# Fitting a minibinder to a Chloroflexota EVE domain

The binder covers a mostly helical surface of its target, an EVE domain-containing protein from Chloroflexota, where charged side chains lie among hydrophobic ones. It is a 73-residue minibinder that meets this surface with two helices.

Target sequence: MPQAWITVNSYDNFEILRKRKFDLAPFKSSRRKQSGDMRPGDRIVYYLVGRVEFAGVVEVTGEAYEDHTDLGFESEGKPDEDYPFRIATKPVVIAKRDNYQDVREITELLDKTRAFGPKKLGMAFRGNLHRISQADLEVIEGILRQRA

Starting binder: SEAAEAKKEHEKEASAARASLIALIASASANASTPLGERLSPLVLSTIRSLNKLLGGRREKLEELIEREEEQQ

Computed backbone of the complex, before any changes:
């Protein structure tokens, strides 16, 4: 059965990926093993750190690969950090710009967030990449379709 | 224990609420290109808010019960 994931990105990096039409999902060097576990048919939810929002879902369409080509991401004063692990994707549902889902409003509806509540969501999304249940994916996709 | 039973009931309620929401989403999706789908979309969003608020309140009560039982030990 295809797996479901949440990847954590800034709003600005998400907008760069939107300009690319979500043809890839990028991962930091610390995520070599997790990104290597992804398979075609897996789905990835984009969580926007800082804004605390879900913004889109993409589907994995190829195998993970390594690529050090610059994506144009801003490193917030860390110019040597890159995203060398990448995987081909296509969009499944992308919310309209700035009509994203505030995760604090849906914490009880997700296995991923229920234990943390809206005040401790930072702990739920610590780290760059997370596995989630199919039930969580189904809820998130459905919510985002209402905002697309 | 009372807390253990309440925890199971909360999980059952959360699961049932999510199942109902998924069914409503499926109906909205099946009708997305029609006037019915346009009427269902606001209902999905309002249901999300209502269910989240209800379950959050019940979680707060469950947490109070757990704390009381731990204090009795």
């Amino acid at each position: 059965m295809p797996q479901a994931w949440i990847t954590v990105n800034s709003y600005d990096n998400f907008e760069i990926l939107r300009k690319r039409k979500f043809d890839l999902a990028p991962f930091k060097s610390s995520r070599r093993k997790q990104s290597g576990d992804m398979r075609p048919g897996d789905r990835i939810v984009y969580y926007l750190v800082g804004r605390v929002e879900f913004a889109g879902v993409v589907e994995v369409t190829g195998e993970a690969y390594e690529d050090h080509t610059d994506l144009g991401f801003e490193s917030e004063g860390k110019p040597d950090e890159d995203y060398p692990f990448r995987i081909a994707t296509k969009p499944v549902v992308i919310a309209k710009r700035d009509n994203y889902q505030d995760v604090r409003e849906i914490t009880e509806l997700l296995d991923k967030t229920r234990a943390f509540g809206p005040k401790k969501l930072g702990m739920a999304f610590r780290g760059n990449l997370h596995r989630i249940s199919q039930a969580d994916l189904e809820v998130i996709e459905g919510i985002l379709r209402q905002r697309a | 224990s009372e807390a253990a039973e309440a925890k199971k009931e909360h999980e059952k309620e959360a699961s049932a609420a999510r199942a109902s929401l998924i069914a409503l989403i499926a109906s909205a999706s099946a009708n997305a290109s029609t006037p019915l789908g346009e009427r269902l979309s606001p209902l999905v969003l309002s249901t999300i808010r209502s269910l989240n608020k209800l379950l959050g309140g019940r979680r707060e009560k469950l947490e109070e019960l757990i704390e009381r039982e731990e204090e009795q030990q």

On the binder's first helix, R18 forms salt bridges with target D111 and D136, while I22 and I25 rest against E138, V139 and G142. The second helix runs from target Q146, past L109 and I143, to E108. Throughout, residues numbered above 100 belong to the target and the rest to the binder.

All structures and outcomes here are computed predictions, not measurements. Each round compares a variant with the template, the best design so far.

## Round 1

Problem: Is predicted binding lost with R18L+N52R?

Solution: Yes, it falls sharply, and the starting design remains the template. Leucine cannot reproduce R18's salt bridges, and arginine may be too long to hydrogen-bond, as N52 does, to the target backbone at E105, T107 and E108. The variant has no reliable pose, so these reasons are inferences.

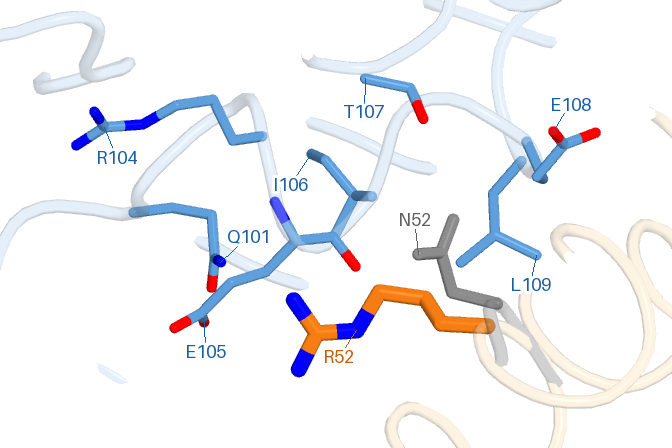
N52R overlaid on the template's pose, with the old side chain gray, the new one orange and target residues, including E105 and E108, blue. Throughout, dashed lines are the polar contacts of just the one model drawn; only those that persist from model to model count as bonds in the text.

## Round 2

Problem: If we swap in L55N+R59H, is the binder expected to hold on any differently?

Solution: Yes, it loses much of its predicted hold, so the template stays. L55 and R59 both lie against target E108, and R59 pairs with its charge. Histidine, shorter and mostly neutral, probably cannot keep that salt bridge, but the modelled placement is too uncertain to tell.

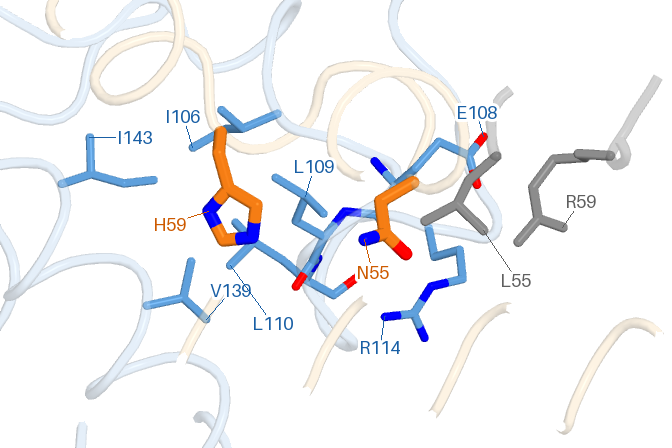
L55N+R59H overlaid on the template's pose near target E108, L109 and R114.

## Round 3

Problem: Gain, loss or no change from R18F+R59E?

Solution: A large predicted loss, and neither change is kept. No dependable complex emerges. Both arginines pair with target acids in the template; phenylalanine offers D111 and D136 no charge, and glutamate would probably repel E108.

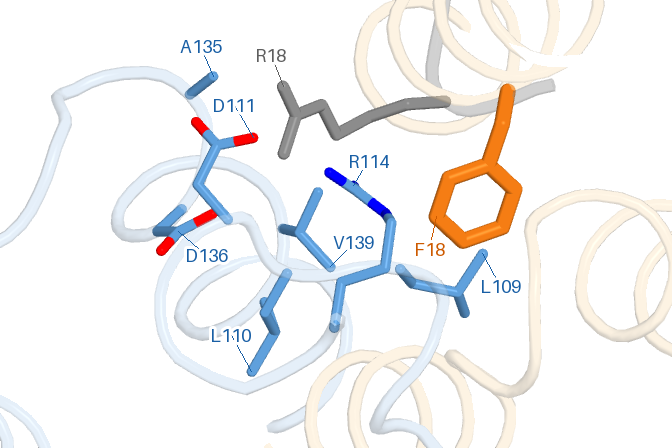
R18F overlaid on the template's pose near target D111 and D136.

## Round 4

Problem: Is predicted binding lost with I22V+P35S?

Solution: No, it is roughly preserved, and the template stays. The smaller valine still meets target E138 but no longer reaches V139, suggesting that this contact is dispensable. Position 35, on the second helix, makes no lasting target contact as either proline or serine.

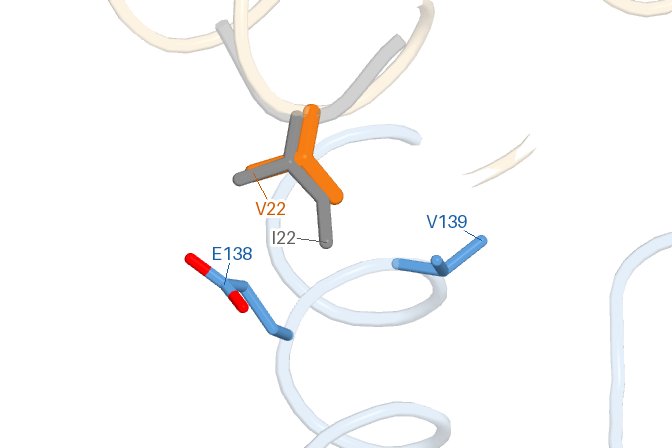
I22V beside target E138 and V139.

## Round 5

Problem: With R18K+L55F+R59K swapped in, does the modelled grip differ?

Solution: Yes, it is predicted to loosen, and the variant is set aside. Both lysines keep their salt bridges, but K18 lacks arginine's hydrogen bond to the target's L109 backbone, while K59 adds one to the R114 backbone. F55 only grazes E108. Conserving charge is apparently not enough here, although no single change can be blamed.

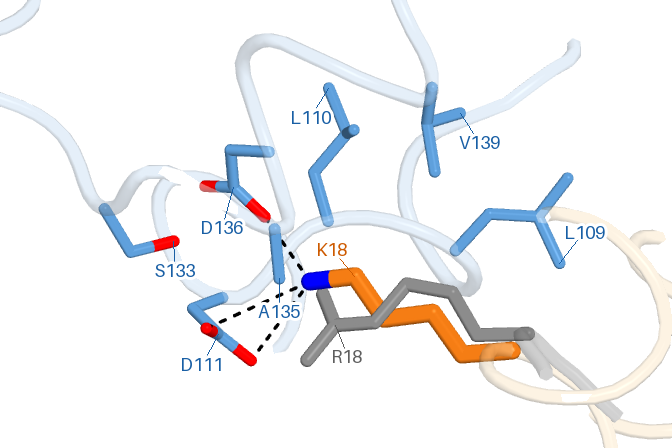
R18K beside target L109, D111 and D136.

## Round 6

Problem: Gain, loss or no change from S41H+R59V?

Solution: A large computed loss, so the template stands. S41 hydrogen-bonds to target Q146, and R59 pairs with E108. A bulky histidine and an uncharged valine may unsettle both ends of the second helix's contact strip, though there is no trustworthy pose to confirm it.

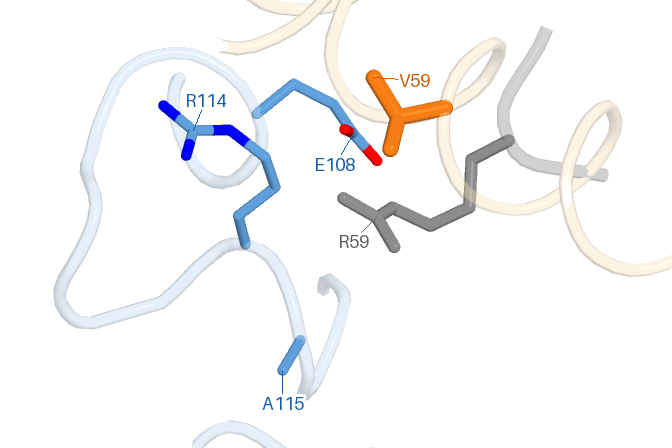
R59V overlaid on the template's pose near target E108, R114 and A115.

## Round 7

Problem: Is predicted binding lost with I25R?

Solution: Yes, it declines, and I25 stays. Both side chains lie against target G142, so the contacts alone do not explain the result. Glycine leaves the target helix exposed, and a compact hydrophobic residue may cover it better than a flexible, charged one.

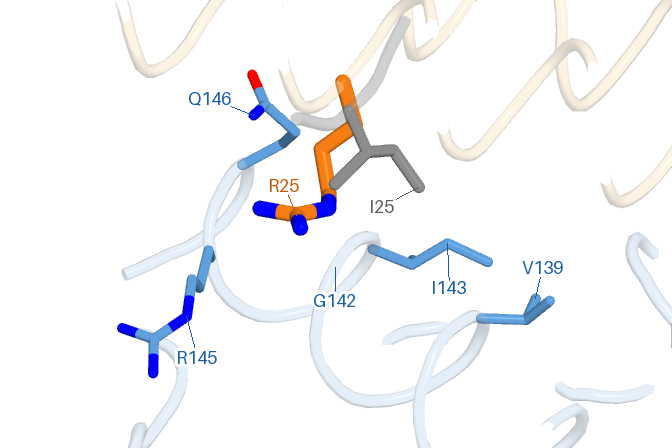
I25R beside target G142, R145 and Q146.

## Round 8

Problem: If we swap in G56K, is the binder expected to hold on differently?

Solution: Not really; the prediction is much as before, and G56 stays. On the second helix, glycine hardly reaches target E108, whereas lysine rests against it. Despite their opposite charges no salt bridge appears, which may be why the added contact brings no clear benefit.

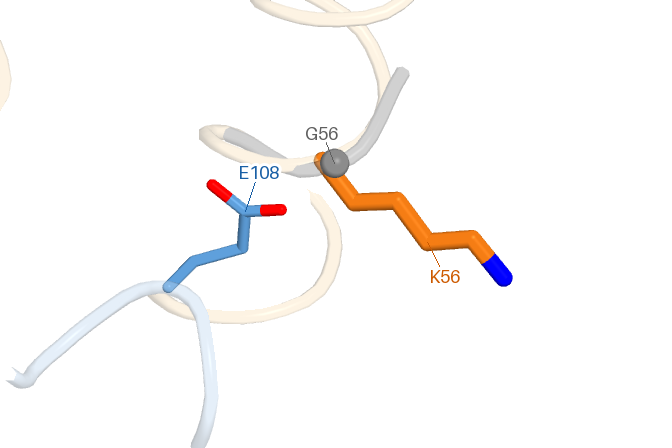
G56K beside target E108.

## Round 9

Problem: Gain, loss or no change from L55N?

Solution: A predicted loss, so L55 stays. Asparagine still contacts target E108, but leucine's hydrocarbon may better suit the nonpolar stem of that glutamate. The drop is smaller than in round 2, suggesting that R59H adds a cost of its own there.

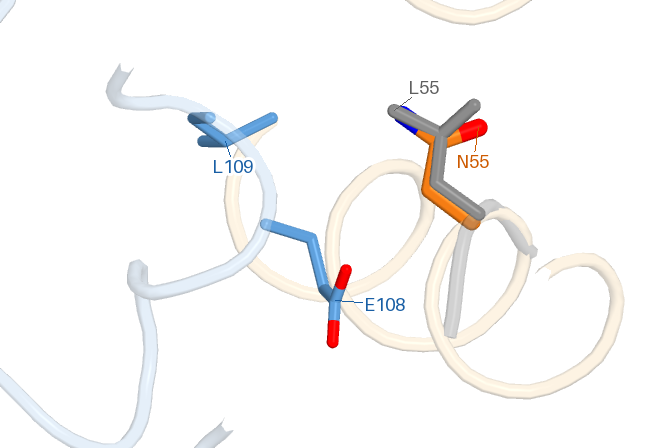
L55N beside target E108 and L109.

## Round 10

Problem: Is predicted binding lost with R18K+L21Q+R59K?

Solution: Yes, it drops steeply, and the template stays. The variant cannot be placed reliably. L21, on the first helix, brushes target L109 and V139, hydrophobic neighbours that may disfavor glutamine. The same lysines accompany a milder loss in round 5, which casts suspicion on L21Q, though the variants also differ at position 55.

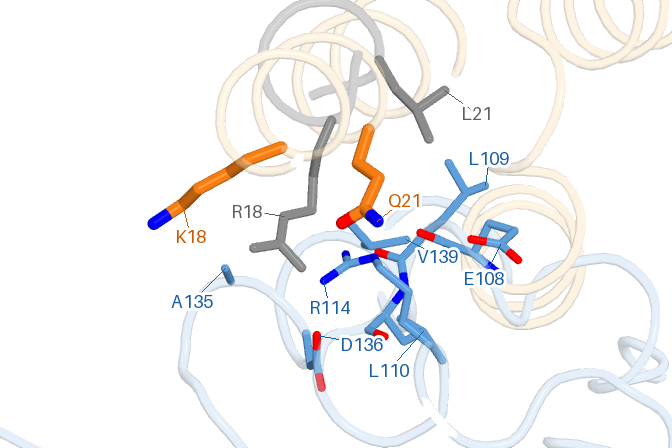
R18K+L21Q overlaid on the template's pose near target L109, D136 and V139.

## Round 11

Problem: Does swapping in R59Q alter the binder's modelled hold?

Solution: Yes, it is predicted to weaken, and R59 stays. Glutamine gives up the salt bridge to target E108 and scarcely meets that residue. Because this change comes alone, it is the clearest sign that position 59 benefits from a long, positive side chain.

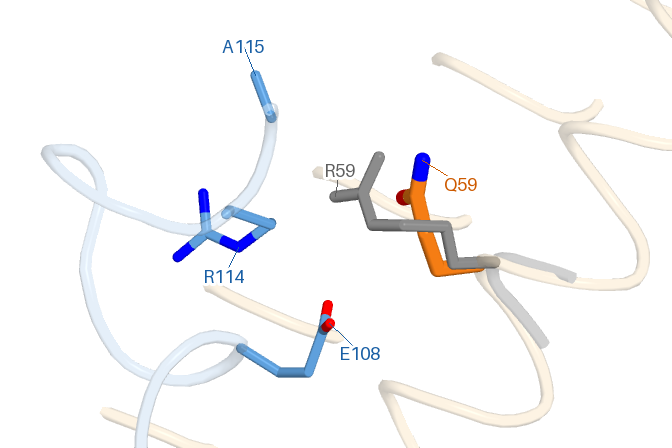
R59Q beside target E108, R114 and A115.

## Round 12

Problem: Gain, loss or no change from A28N+S29E+V44N?

Solution: A large predicted loss, and none is kept. In the template, A28 and S29 on the first helix skim target Q146 and R145, while V44 on the second rests against Q146. Polar asparagines may disturb this packing, but without a credible pose the cause remains open.

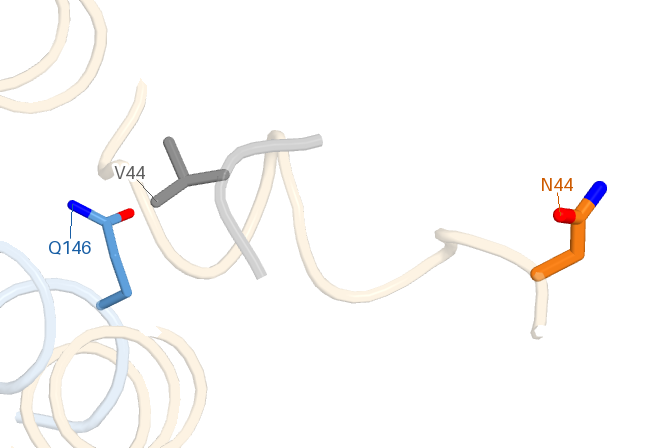
V44N overlaid on the template's pose near target Q146.

## Round 13

Problem: Is predicted binding lost with A28I?

Solution: No, it is about the same, and A28 stays. Isoleucine, like alanine, makes only glancing contact with target Q146. Elsewhere, binder L45 now meets target R147 and binder R49 meets E105, but R49 also approaches R147's like charge, perhaps offsetting any benefit.

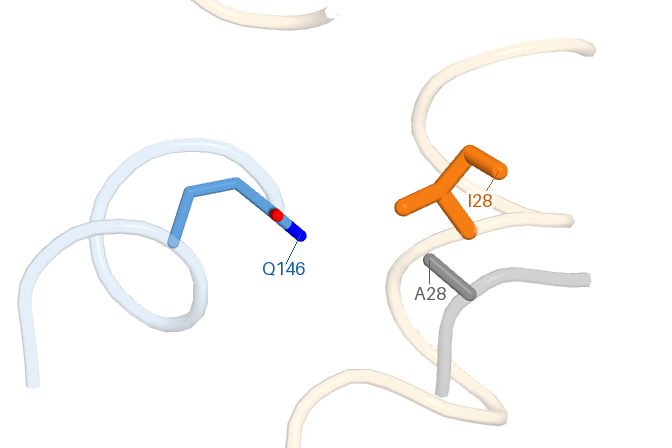
A28I beside target Q146.

## Round 14

Problem: If we swap in N52F, is the binder expected to hold on any differently?

Solution: Yes, it is predicted to hold on better, and this becomes the template. Phenylalanine gives up asparagine's hydrogen bonds to the target backbone and lies against R104 and E105. Meanwhile, binder H10 gains a hydrogen bond to E108, E11 a salt bridge with R114, and R59 a contact with G117. The benefit may come from these wider adjustments as much as from the ring.

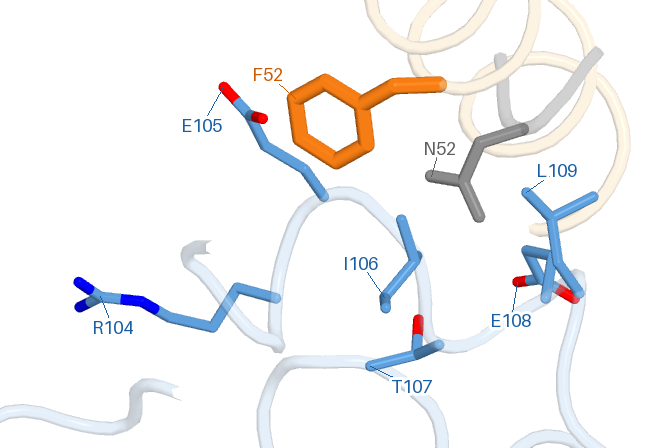
N52F beside target R104, E105 and E108.

## Round 15

Problem: Gain, loss or no change from S15D+S29D?

Solution: A predicted gain, and both changes join the template. On the first helix, S15 has no steady partner and S29 only skims the target. Now D15 forms a salt bridge with target R114, while D29 forms one with R145 and hydrogen-bonds to Q146. Binder E11 and A14 lose their contacts with R114. The new charge pairs plausibly explain the gain, but their shares cannot be separated.

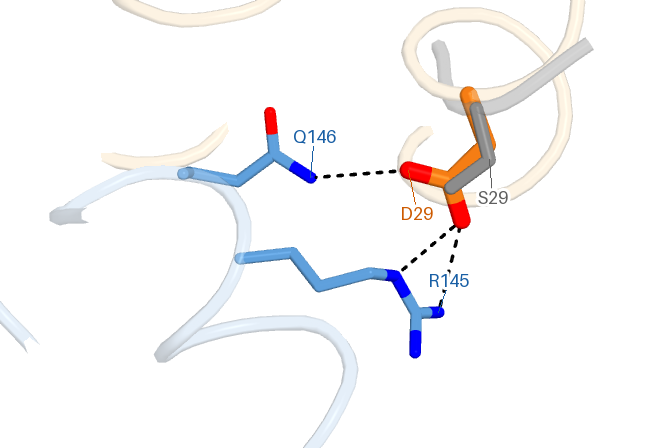
S29D beside target R145 and Q146.

## Round 16

Problem: Is predicted binding lost with H10Y+I48A+F52N?

Solution: No, it is gained, and all three changes carry forward. Y10 keeps the hydrogen bond to target E108 and also leans on R114. A48 retains only a light touch where isoleucine presses against I143. The restored N52 hydrogen-bonds to the target backbone at R104, E105, T107 and E108. Elsewhere, binder A14 regains R114, R18 trades its L109 contacts for A135, and L21 leaves I143.

Asparagine thus ranks below phenylalanine in round 14 but belongs to the better design here. The small alanine may let it settle closer, or tyrosine may supply the gain; no variant isolates either effect.

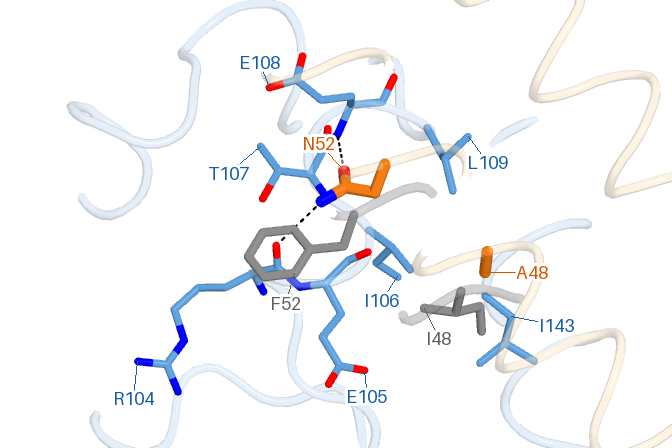
I48A+F52N beside target R104, E105, E108 and I143.

## Round 17

Problem: With A48R swapped in, does the modelled grip differ?

Solution: Not really; it is predicted to be much the same, and A48 stays. Arginine reaches further than alanine, hydrogen-bonding to target Q101, pairing with E105 and resting on I106 and I143. Binder R49 also pairs with E105. However, R48 sits near the positive target R147, and binder L45 loses its contact there, which may cancel the benefit.

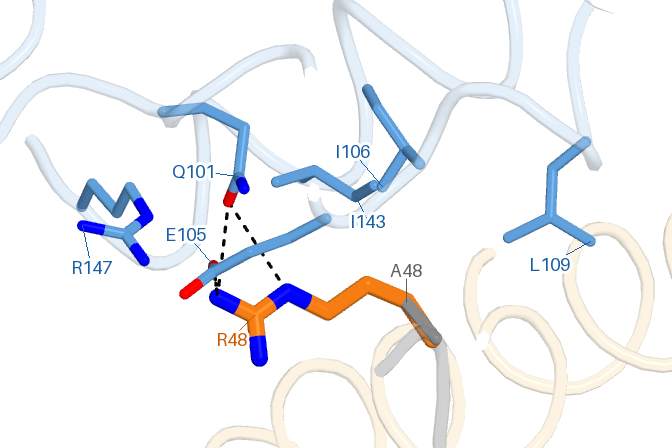
A48R beside target Q101, E105, I143 and R147.

## What this target wants from a binder

The best design overall comes from round 16 and is predicted to bind far better than the start. It carries H10Y+S15D+S29D+I48A, with position 52 back to asparagine.

Final binder: SEAAEAKKEYEKEADAARASLIALIASADANASTPLGERLSPLVLSTARSLNKLLGGRREKLEELIEREEEQQ

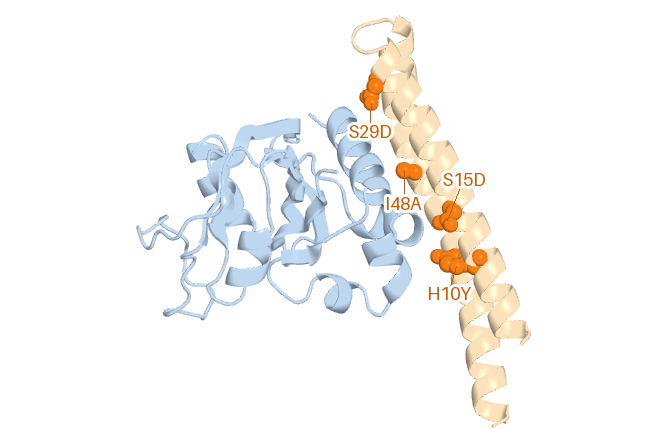
The final complex, with the target pale blue, the binder pale orange and side chains that differ from the start as orange spheres.

The predictions favor matched charges across this surface. Binder R18 pairs with target D111 and D136, and binder R59 with E108. Aspartates at 15 and 29, tested together, answer target R114 and R145.

They also favor hydrophobic side chains at 25 and 55, with isoleucine over target G142 and leucine against E108. In the best design, S41, V44 and L45 gather around target Q146, Y10 spans E108 and R114, and N52 hydrogen-bonds to the target backbone beside a small A48. Position 52 can also take phenylalanine, so it is best judged together with its neighbours.

The predictions argue against removing the positive charge at 59, or placing arginine at 25 or asparagine at 55. Replacing R18 or making L21 or V44 polar also looks risky, though these changes appear only in combinations. Larger side chains at 28, 48 and 56 are tolerated but bring no clear computed gain, even where they add contacts.